The surface this nanobody covered was a largely helical patch on TusE, a sulfurtransferase from Clostridia. It mixed charged side chains with aromatic and aliphatic ones, and the binder reached it with all three CDR loops.

The target sequence: MLPPVEQREAIKAKAEQRGINLTEDHWRLIEVSYAYYQKHQTICTLRKLIKLSGLEKKRIYQLFPGNPIGEISQITGLPMPKEC

The starting nanobody: QVQLQESGGGLVQAGGSLRLSCAAAGRLDDILAMGWFRQAPGKEREFVGTMGAFLGITYYADSVKGRFIISRDNAKNTVYLQMNSLKPEDTAVYYCAASEIASRRAGDFDYWGQGTQVTVSS

Co-folded model of the target and the binder:
Amino acid sequence: MLPPVEQREAIKAKAEQRGINLTEDHWRLIEVSYAYYQKHQTICTLRKLIKLSGLEKKRIYQLFPGNPIGEISQITGLPMPKEC
Amino acid sequence: QVQLQESGGGLVQAGGSLRLSCAAAGRLDDILAMGWFRQAPGKEREFVGTMGAFLGITYYADSVKGRFIISRDNAKNTVYLQMNSLKPEDTAVYYCAASEIASRRAGDFDYWGQGTQVTVSS
Repeated sequence: MLPPVEQREAIKAKAEQRGINLTEDHWRLIEVSYAYYQKHQTICTLRKLIKLSGLEKKRIYQLFPGNPIGEISQITGLPMPKEC
Repeated sequence: QVQLQESGGGLVQAGGSLRLSCAAAGRLDDILAMGWFRQAPGKEREFVGTMGAFLGITYYADSVKGRFIISRDNAKNTVYLQMNSLKPEDTAVYYCAASEIASRRAGDFDYWGQGTQVTVSS
């Protein structure tokens, strides 16, 4: 388990490998996802991400085109839920 | 319910430093952000900075960036605001706030402390 600062650097490095330059809004979504996972042991759904970040669905897709939950899972290492 | 208690305010000369504390108690498990706002006489309450509850990602208003540092002590459930290179325009009542949403807007913060006065003399 990495300290928070080392965890943030690891996330940034993985995002850069995927062509994503993390902005403040990206980090807001990442923080929500990580906090949700620590409490519930599953990455949050898109609906929860919208609610807990205060960002609109459209903005979330601008930040993570295609599959926001999947992109966040890849750069954080948080496992995807098996619910579907 | 979440209760917040600020401390550490006071009078300081311009160029000086001051550290504010915000002790949190109650049901903290749903809190996603804690932060600081300030209100000068005759002005609207303004954002100073926030820290995310778990990864500790910080955001600062442009007016304080590089001078103020938010930190926390998880064992004490306390968030700090280290204010360096203080200016007379930093004079205000400083409020600690907490939110169940990861936001920087005052309207999204549900829990507030009573405020602590910071006065910076020229």

Residues are numbered sequentially along each chain, without an antibody numbering scheme. All the structures and effects that follow came from a structural model, so they are plausible predictions that no experiment has checked.

At the outset, the binder's CDR2 lay along the target's helix running from E24 to K39. Its F54 rested against the target's A35 and Q38, L55 against Q7, E31 and Y34, I57 against R8 and W27, and Y59 against E24, while the loop's backbone hydrogen-bonded to R8 and E31. In CDR1, D30 formed a salt bridge with the target's K39, and L32 met the target's L52. In CDR3, the backbone of A102 bonded to the target's R28 and L52, and R104 paired with the target's E24 and D25, close to the like-charged R28. Every replacement was made in the binder, on whichever design was the current lead.

## Mutant 1

I57V/D110G was a better predicted binder than the starting design. In CDR2, the shorter valine kept isoleucine's contacts with the target's R8 and W27, while position 110 in CDR3 had no lasting contact as either residue. The binder's Y59 lost its hydrogen bond to the backbone of the target's E24. These contacts did not explain the gain, but the mutant became the current lead.

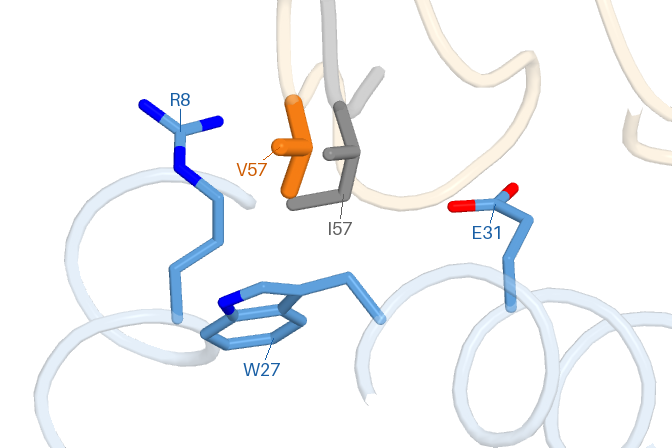
I57V beside the target's R8, W27 and E31, with the old side chain in gray, the new one in orange and target residues in blue. Throughout, dashed lines are the polar contacts of just the one model drawn; a bond that most other predictions lack is treated as absent in the text.

## Mutant 2

With L32I/L55A, the design was far less likely to bind, by the model, which could not place it reliably. The binder's L32 had only grazed the target, whereas L55 had nestled among the target's Q7, R8, W27, E31 and Y34. Alanine would leave much of that space empty, a plausible cause, although the CDR1 replacement may have contributed. Neither was kept.

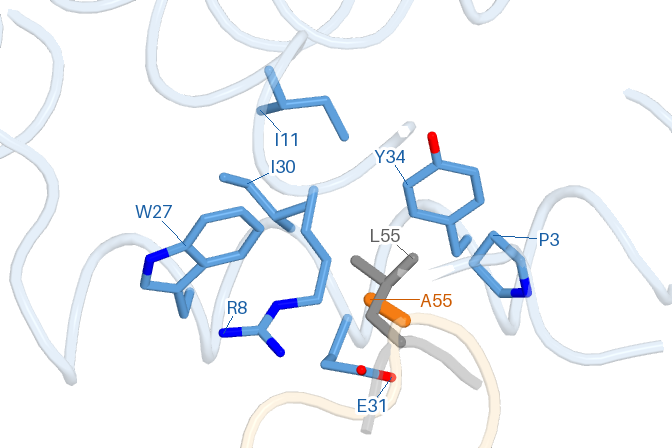
L55A with the target's R8, W27, I30, E31 and Y34.

## Mutant 3

G56L/I101L was expected to bind about as well as the current lead. Leucine at 56 reached the target's P4, where glycine had only brushed R8 and E31. In CDR3, position 101 traded the target's S53 for L52, and back in CDR2, A53 lost a backbone hydrogen bond to the target's E31. Gains and losses may have cancelled, and the lead stayed as it was.

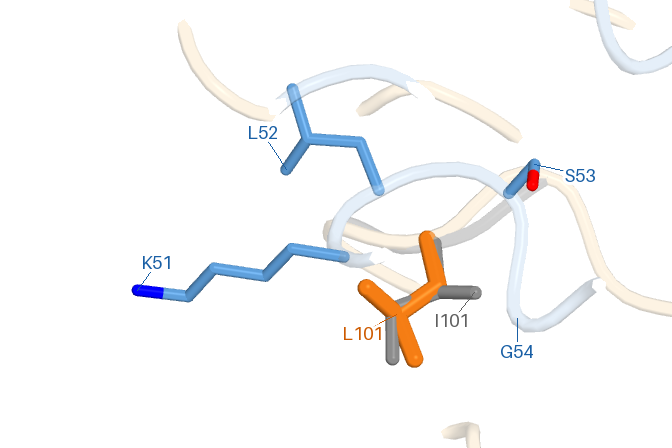
I101L next to the target's K51, L52, S53 and G54.

## Mutant 4

F54L/L55Y/Y59R gave a much poorer predicted binder, with no dependable pose, and was dropped. All three replacements fell on CDR2 residues that had touched the target: F54 at A35 and Q38, L55 in its niche beside Y34, and Y59 at E24. Tyrosine may have been too long and polar for that niche, and arginine could have come near the target's positive R28, but the effects could not be separated.

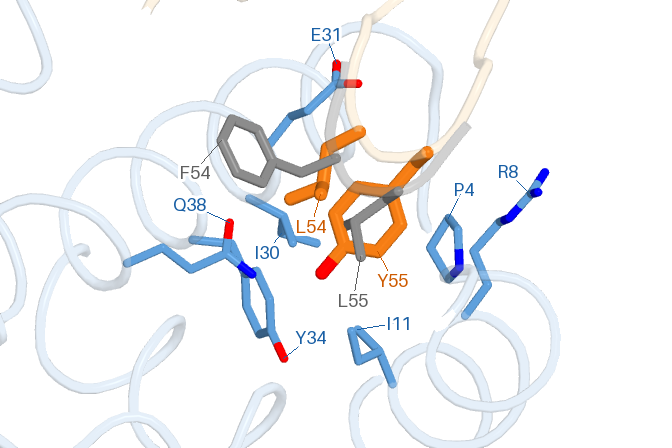
L55Y and F54L with the target's R8, I30, E31, Y34 and Q38.

## Mutant 5

G56P/V57L/A102R was expected to be a far weaker binder, and the model found no convincing arrangement for it. The binder's A102 had sat against the target's R28, with backbone hydrogen bonds to R28 and L52. Arginine there would bring bulk and like charge to a close approach. Proline at 56 might also have distorted CDR2, and leucine at 57 changed the shape facing the target's R8 and W27. The current lead stood.

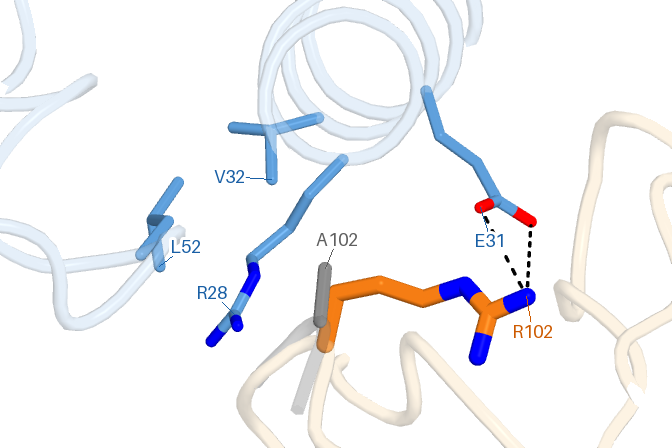
A102R near the target's R28, E31, V32 and L52.

## Mutant 6

F54V/G56A/R105K was more likely to bind, by the model, and took over as the lead. Valine at 54 still met the target's A35 and Q38 and added Y34, although this position's backbone bond to E31 dropped out. Alanine at 56 made a backbone bond to the target's E31, which glycine had merely skimmed. Position 105 in CDR3 stayed clear of the target.

Elsewhere, the binder's Y59 regained its bond to the target's E24, L55 lost its side-chain contact with R8, and R104 again came near R28. Perhaps the smaller residue at 54 and the less flexible one at 56 seated CDR2 better; neither was tested alone.

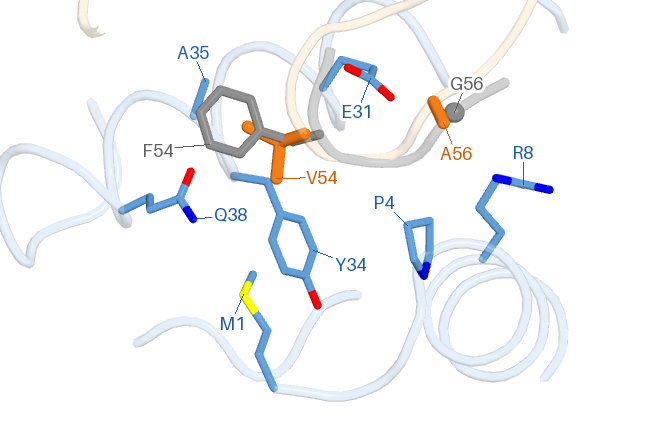
F54V and G56A with the target's R8, E31, Y34, A35 and Q38.

## Mutant 7

D108Y, a single replacement in CDR3, made a better predicted binder and was carried forward. The aspartate had made no lasting contact, and the tyrosine only grazed the target's G54. However, the binder's I101 now lay against the target's L52 and S53, and L55 against W27, while Y59 lost its bond to E24. The benefit may therefore have been indirect, through the way the loops settled.

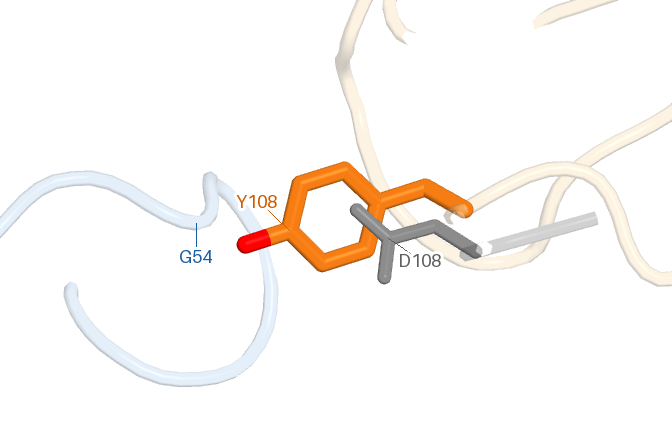
D108Y beside the target's G54.

## Mutant 8

L55G alone left the design far less likely to bind, by the model, and without a trustworthy pose. The leucine had filled the space between the target's Q7, W27, E31 and Y34 while its backbone bonded to R8 and E31. Glycine could in principle make those backbone bonds, but it offers no side chain to bury and loosens the loop. This suggested that L55 anchored CDR2, and the lead retained it.

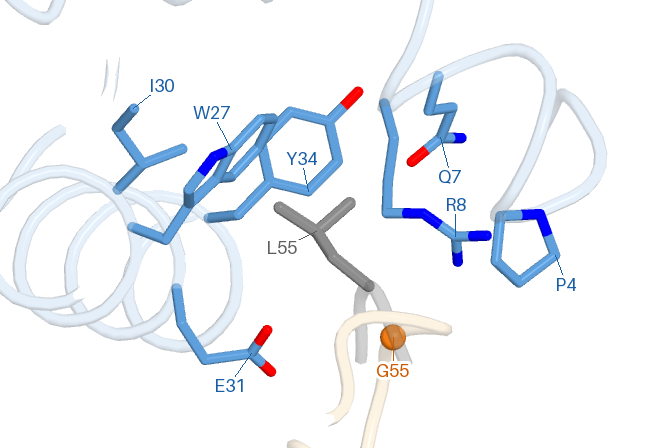
L55G, laid onto the earlier design's pose, among the target's Q7, R8, W27, E31 and Y34.

## Mutant 9

D30E/G52N/L55W was expected to be a much weaker binder, and no reliable complex emerged. Glutamate kept the charge that had paired position 30 with the target's K39, but lengthened its reach. Asparagine added a side chain at the start of CDR2, where G52 had lightly touched the target's E31. Tryptophan probably overfilled leucine's niche, though the other replacements could share the blame. All were discarded.

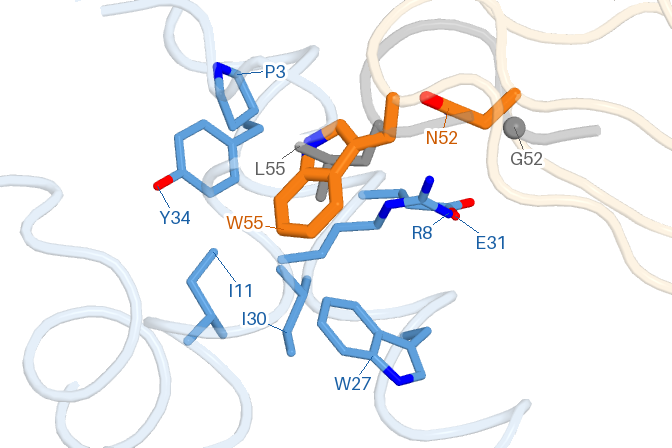
L55W and G52N with the target's R8, W27, I30, E31 and Y34.

## Mutant 10

D30S/V57P/Y59D came out as a far poorer predicted binder that the model could not dock with any certainty. Serine removed the charge that had paired with the target's K39. Proline constrained the backbone where valine had met the target's R8 and W27, and aspartate put a negative charge where tyrosine had leaned on the target's acidic E24. Any of these could have hurt, and none went forward.

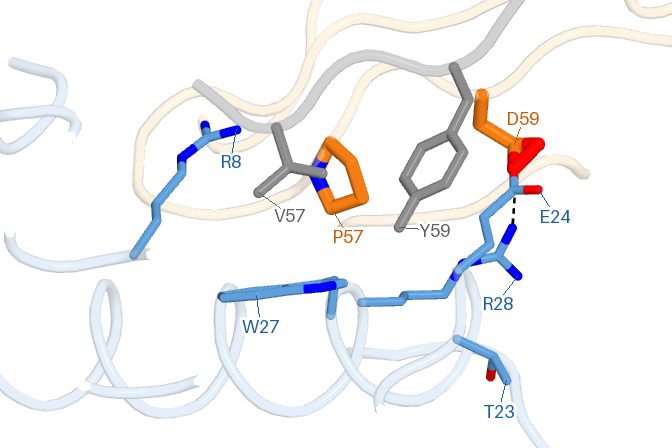
V57P and Y59D near the target's R8, E24, W27 and R28.

## Mutant 11

A33F/G107E was expected to be a stronger binder, and it became the current lead. In CDR1, phenylalanine just reached the target's R28 and E31, which alanine had not steadily touched. Position 107 in CDR3 remained out of contact. The binder's L55 shifted from the target's W27 to I30, V54 gained contact with Q38, and Y59 with R28, while A102 lost its nonpolar contact with R28. The new ring may have filled a gap along the helix, though its effect was not isolated.

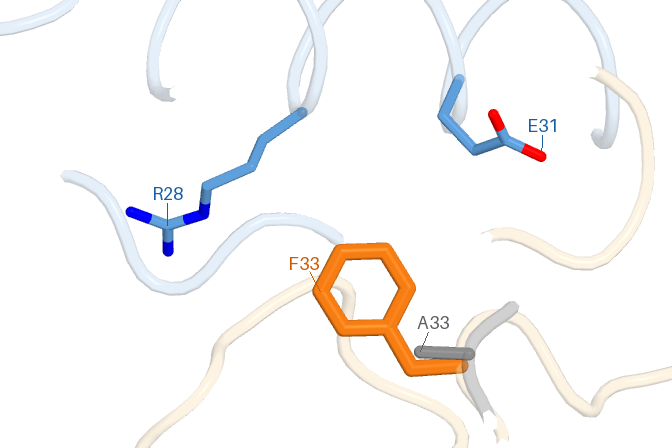
A33F facing the target's R28 and E31.

## Mutant 12

L32I/G52Y/R104H was much less likely to bind, by the model, yielded no credible pose and was set aside. The binder's L32 had lightly touched the target's V32, A35 and L52, and R104 had formed a salt bridge with E24 that a mostly neutral histidine would be unlikely to keep. Tyrosine at 52 may have crowded the spot where glycine approached the target's E31. No single cause could be assigned.

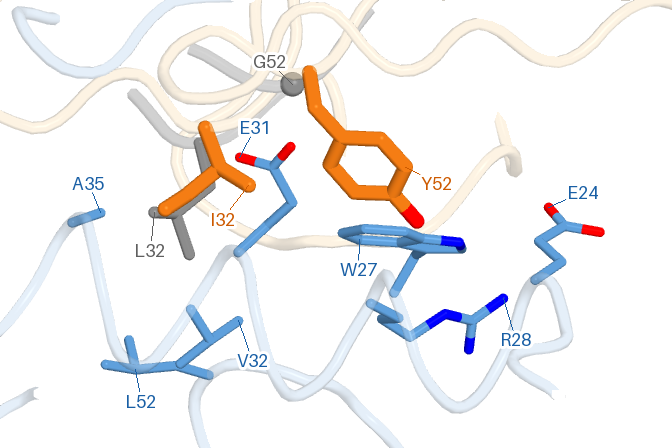
L32I and G52Y with the target's R28, E31, V32, A35 and L52.

## Mutant 13

I101L, this time on its own, was a poorer predicted binder, so isoleucine stayed. It had contacted both L52 and S53 of the target, whereas leucine kept only L52. The two residues are the same size, which pointed to shape: branching close to the backbone seemed to suit this spot. The same replacement had appeared harmless alongside G56L, but with that partner and on an earlier lead.

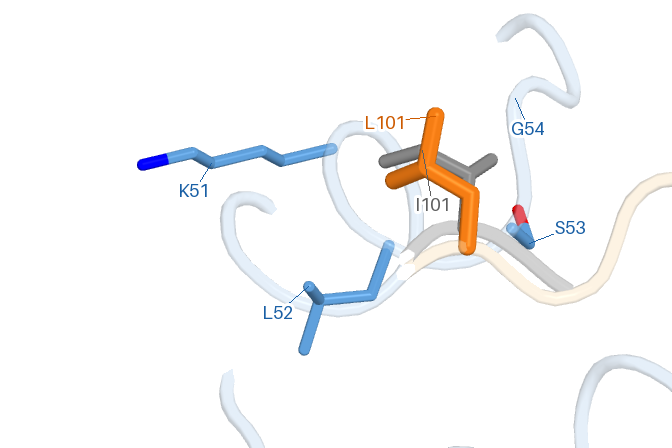
I101L against the target's K51, L52, S53 and G54.

## Mutant 14

For L55I/I101F, the expectation was a far weaker binder, although the model did produce a pose. Isoleucine at 55 kept the backbone bonds and the contacts with the target's I30, E31 and Y34, but exchanged Q7 for W27. Phenylalanine at 101 touched the target's K51 and L52 and, like leucine, missed S53. The binder's A102 and Y108 gained contact with the target's R28 and G54, respectively. Poorer fit at either replaced position was possible, but the contacts hardly explained so large a drop. The lead was unchanged.

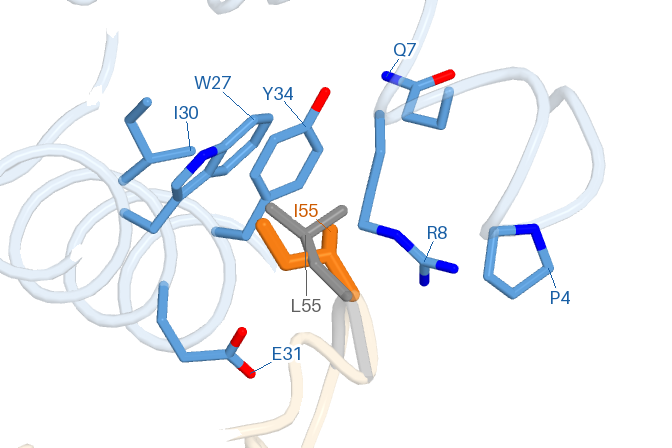
L55I among the target's Q7, R8, W27, I30, E31 and Y34.

## Mutant 15

Y59M/R104L/F109Y was more likely to bind, by the model, and was adopted as the lead. Methionine covered the same target residues as tyrosine: E24, W27 and R28. Leucine at 104 gave up the salt bridge and only brushed the target's E24, while position 109 in CDR3 stayed off the interface. The binder's F33 now pressed against the target's R28 and E31, and A102 against R28. The salt bridge was evidently dispensable in this setting, and removing a positive charge near R28 may have allowed a closer fit.

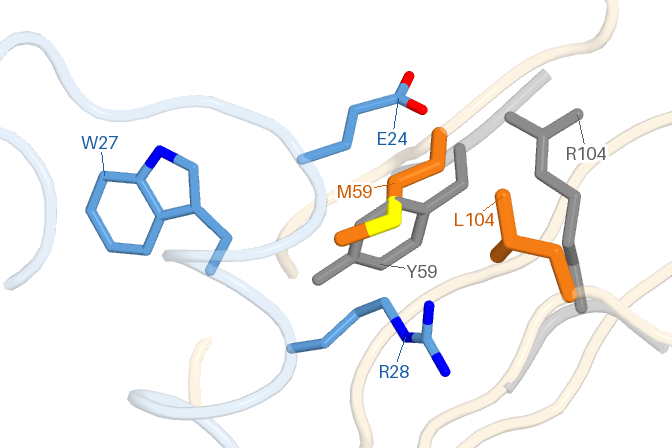
Y59M and R104L with the target's E24, W27 and R28.

## Mutant 16

D29M/L32V/L104N was expected to be a weaker binder and was not kept. In CDR1, methionine at 29 lay against the target's K39, which aspartate had only grazed, and valine at 32 left the target's L52 for its V32 and A35. Asparagine at 104 touched the target's E24 as faintly as leucine had, and the binder's V57 gained contact and a backbone bond with E31. Losing the L52 contact, or the negative charge near K39, may have outweighed these additions.

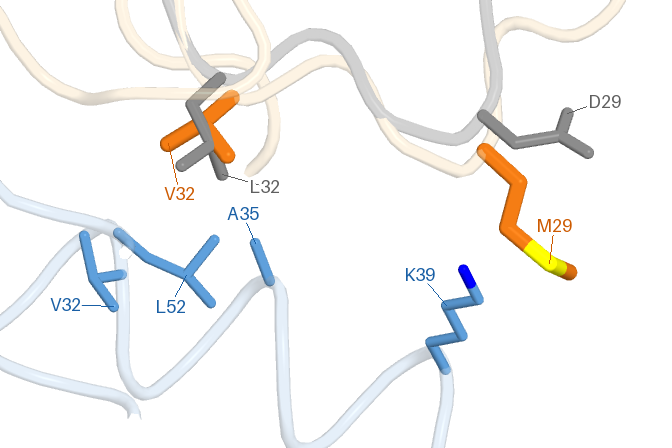
L32V and D29M near the target's V32, A35, K39 and L52.

## The final design and the target's preferences

The best design overall was mutant 15, a far better predicted binder than the starting nanobody, with a confidently modelled interface. It carried A33F, F54V, G56A, I57V, Y59M, R104L, R105K, G107E, D108Y, F109Y and D110G.

Its sequence: QVQLQESGGGLVQAGGSLRLSCAAAGRLDDILFMGWFRQAPGKEREFVGTMGAVLAVTMYADSVKGRFIISRDNAKNTVYLQMNSLKPEDTAVYYCAASEIASLKAEYYGYWGQGTQVTVSS

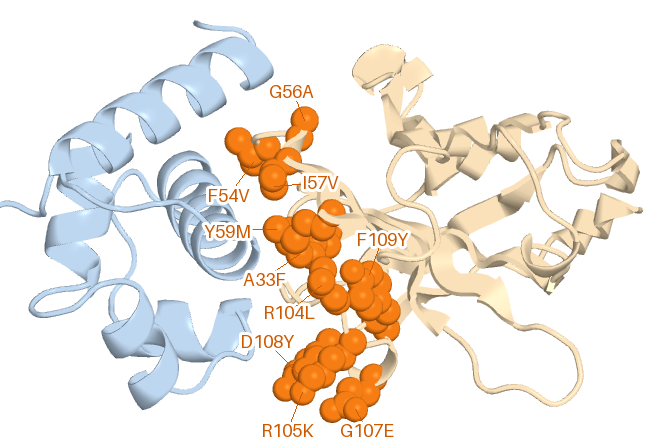
The final complex, with the target in pale blue, the binder in pale orange and side chains that differ from the start as orange spheres.

The predictions favored a compact, nonpolar CDR2 whose backbone, from 53 to 56, hydrogen-bonded to the target's E31 and R8. At its center they favored leucine at 55, set among the target's Q7, I30, E31 and Y34. Every mutant that changed it fared far worse, although only glycine was tested alone. Around it, the preferred designs had valine at 54 against the target's Y34, A35 and Q38, alanine at 56, valine at 57 against W27, and methionine at 59 across E24, W27 and R28.

In CDR3, the model preferred isoleucine at 101 against the target's L52 and S53, a small alanine at 102 with its backbone bonded to R28 and L52, and tyrosine at 108 on the rim. In CDR1, the favored design kept D30 paired with the target's K39 and L32 against L52, and added an aromatic ring at 33 over R28 and E31.

The clearest things to avoid, by these predictions, were stripping the side chain from 55 and changing the branching at 101. On weaker evidence from combined replacements, the model also disfavored aromatic rings at 55, larger residues at 52, proline at 56 or 57, charged residues at 59 and arginine at 102.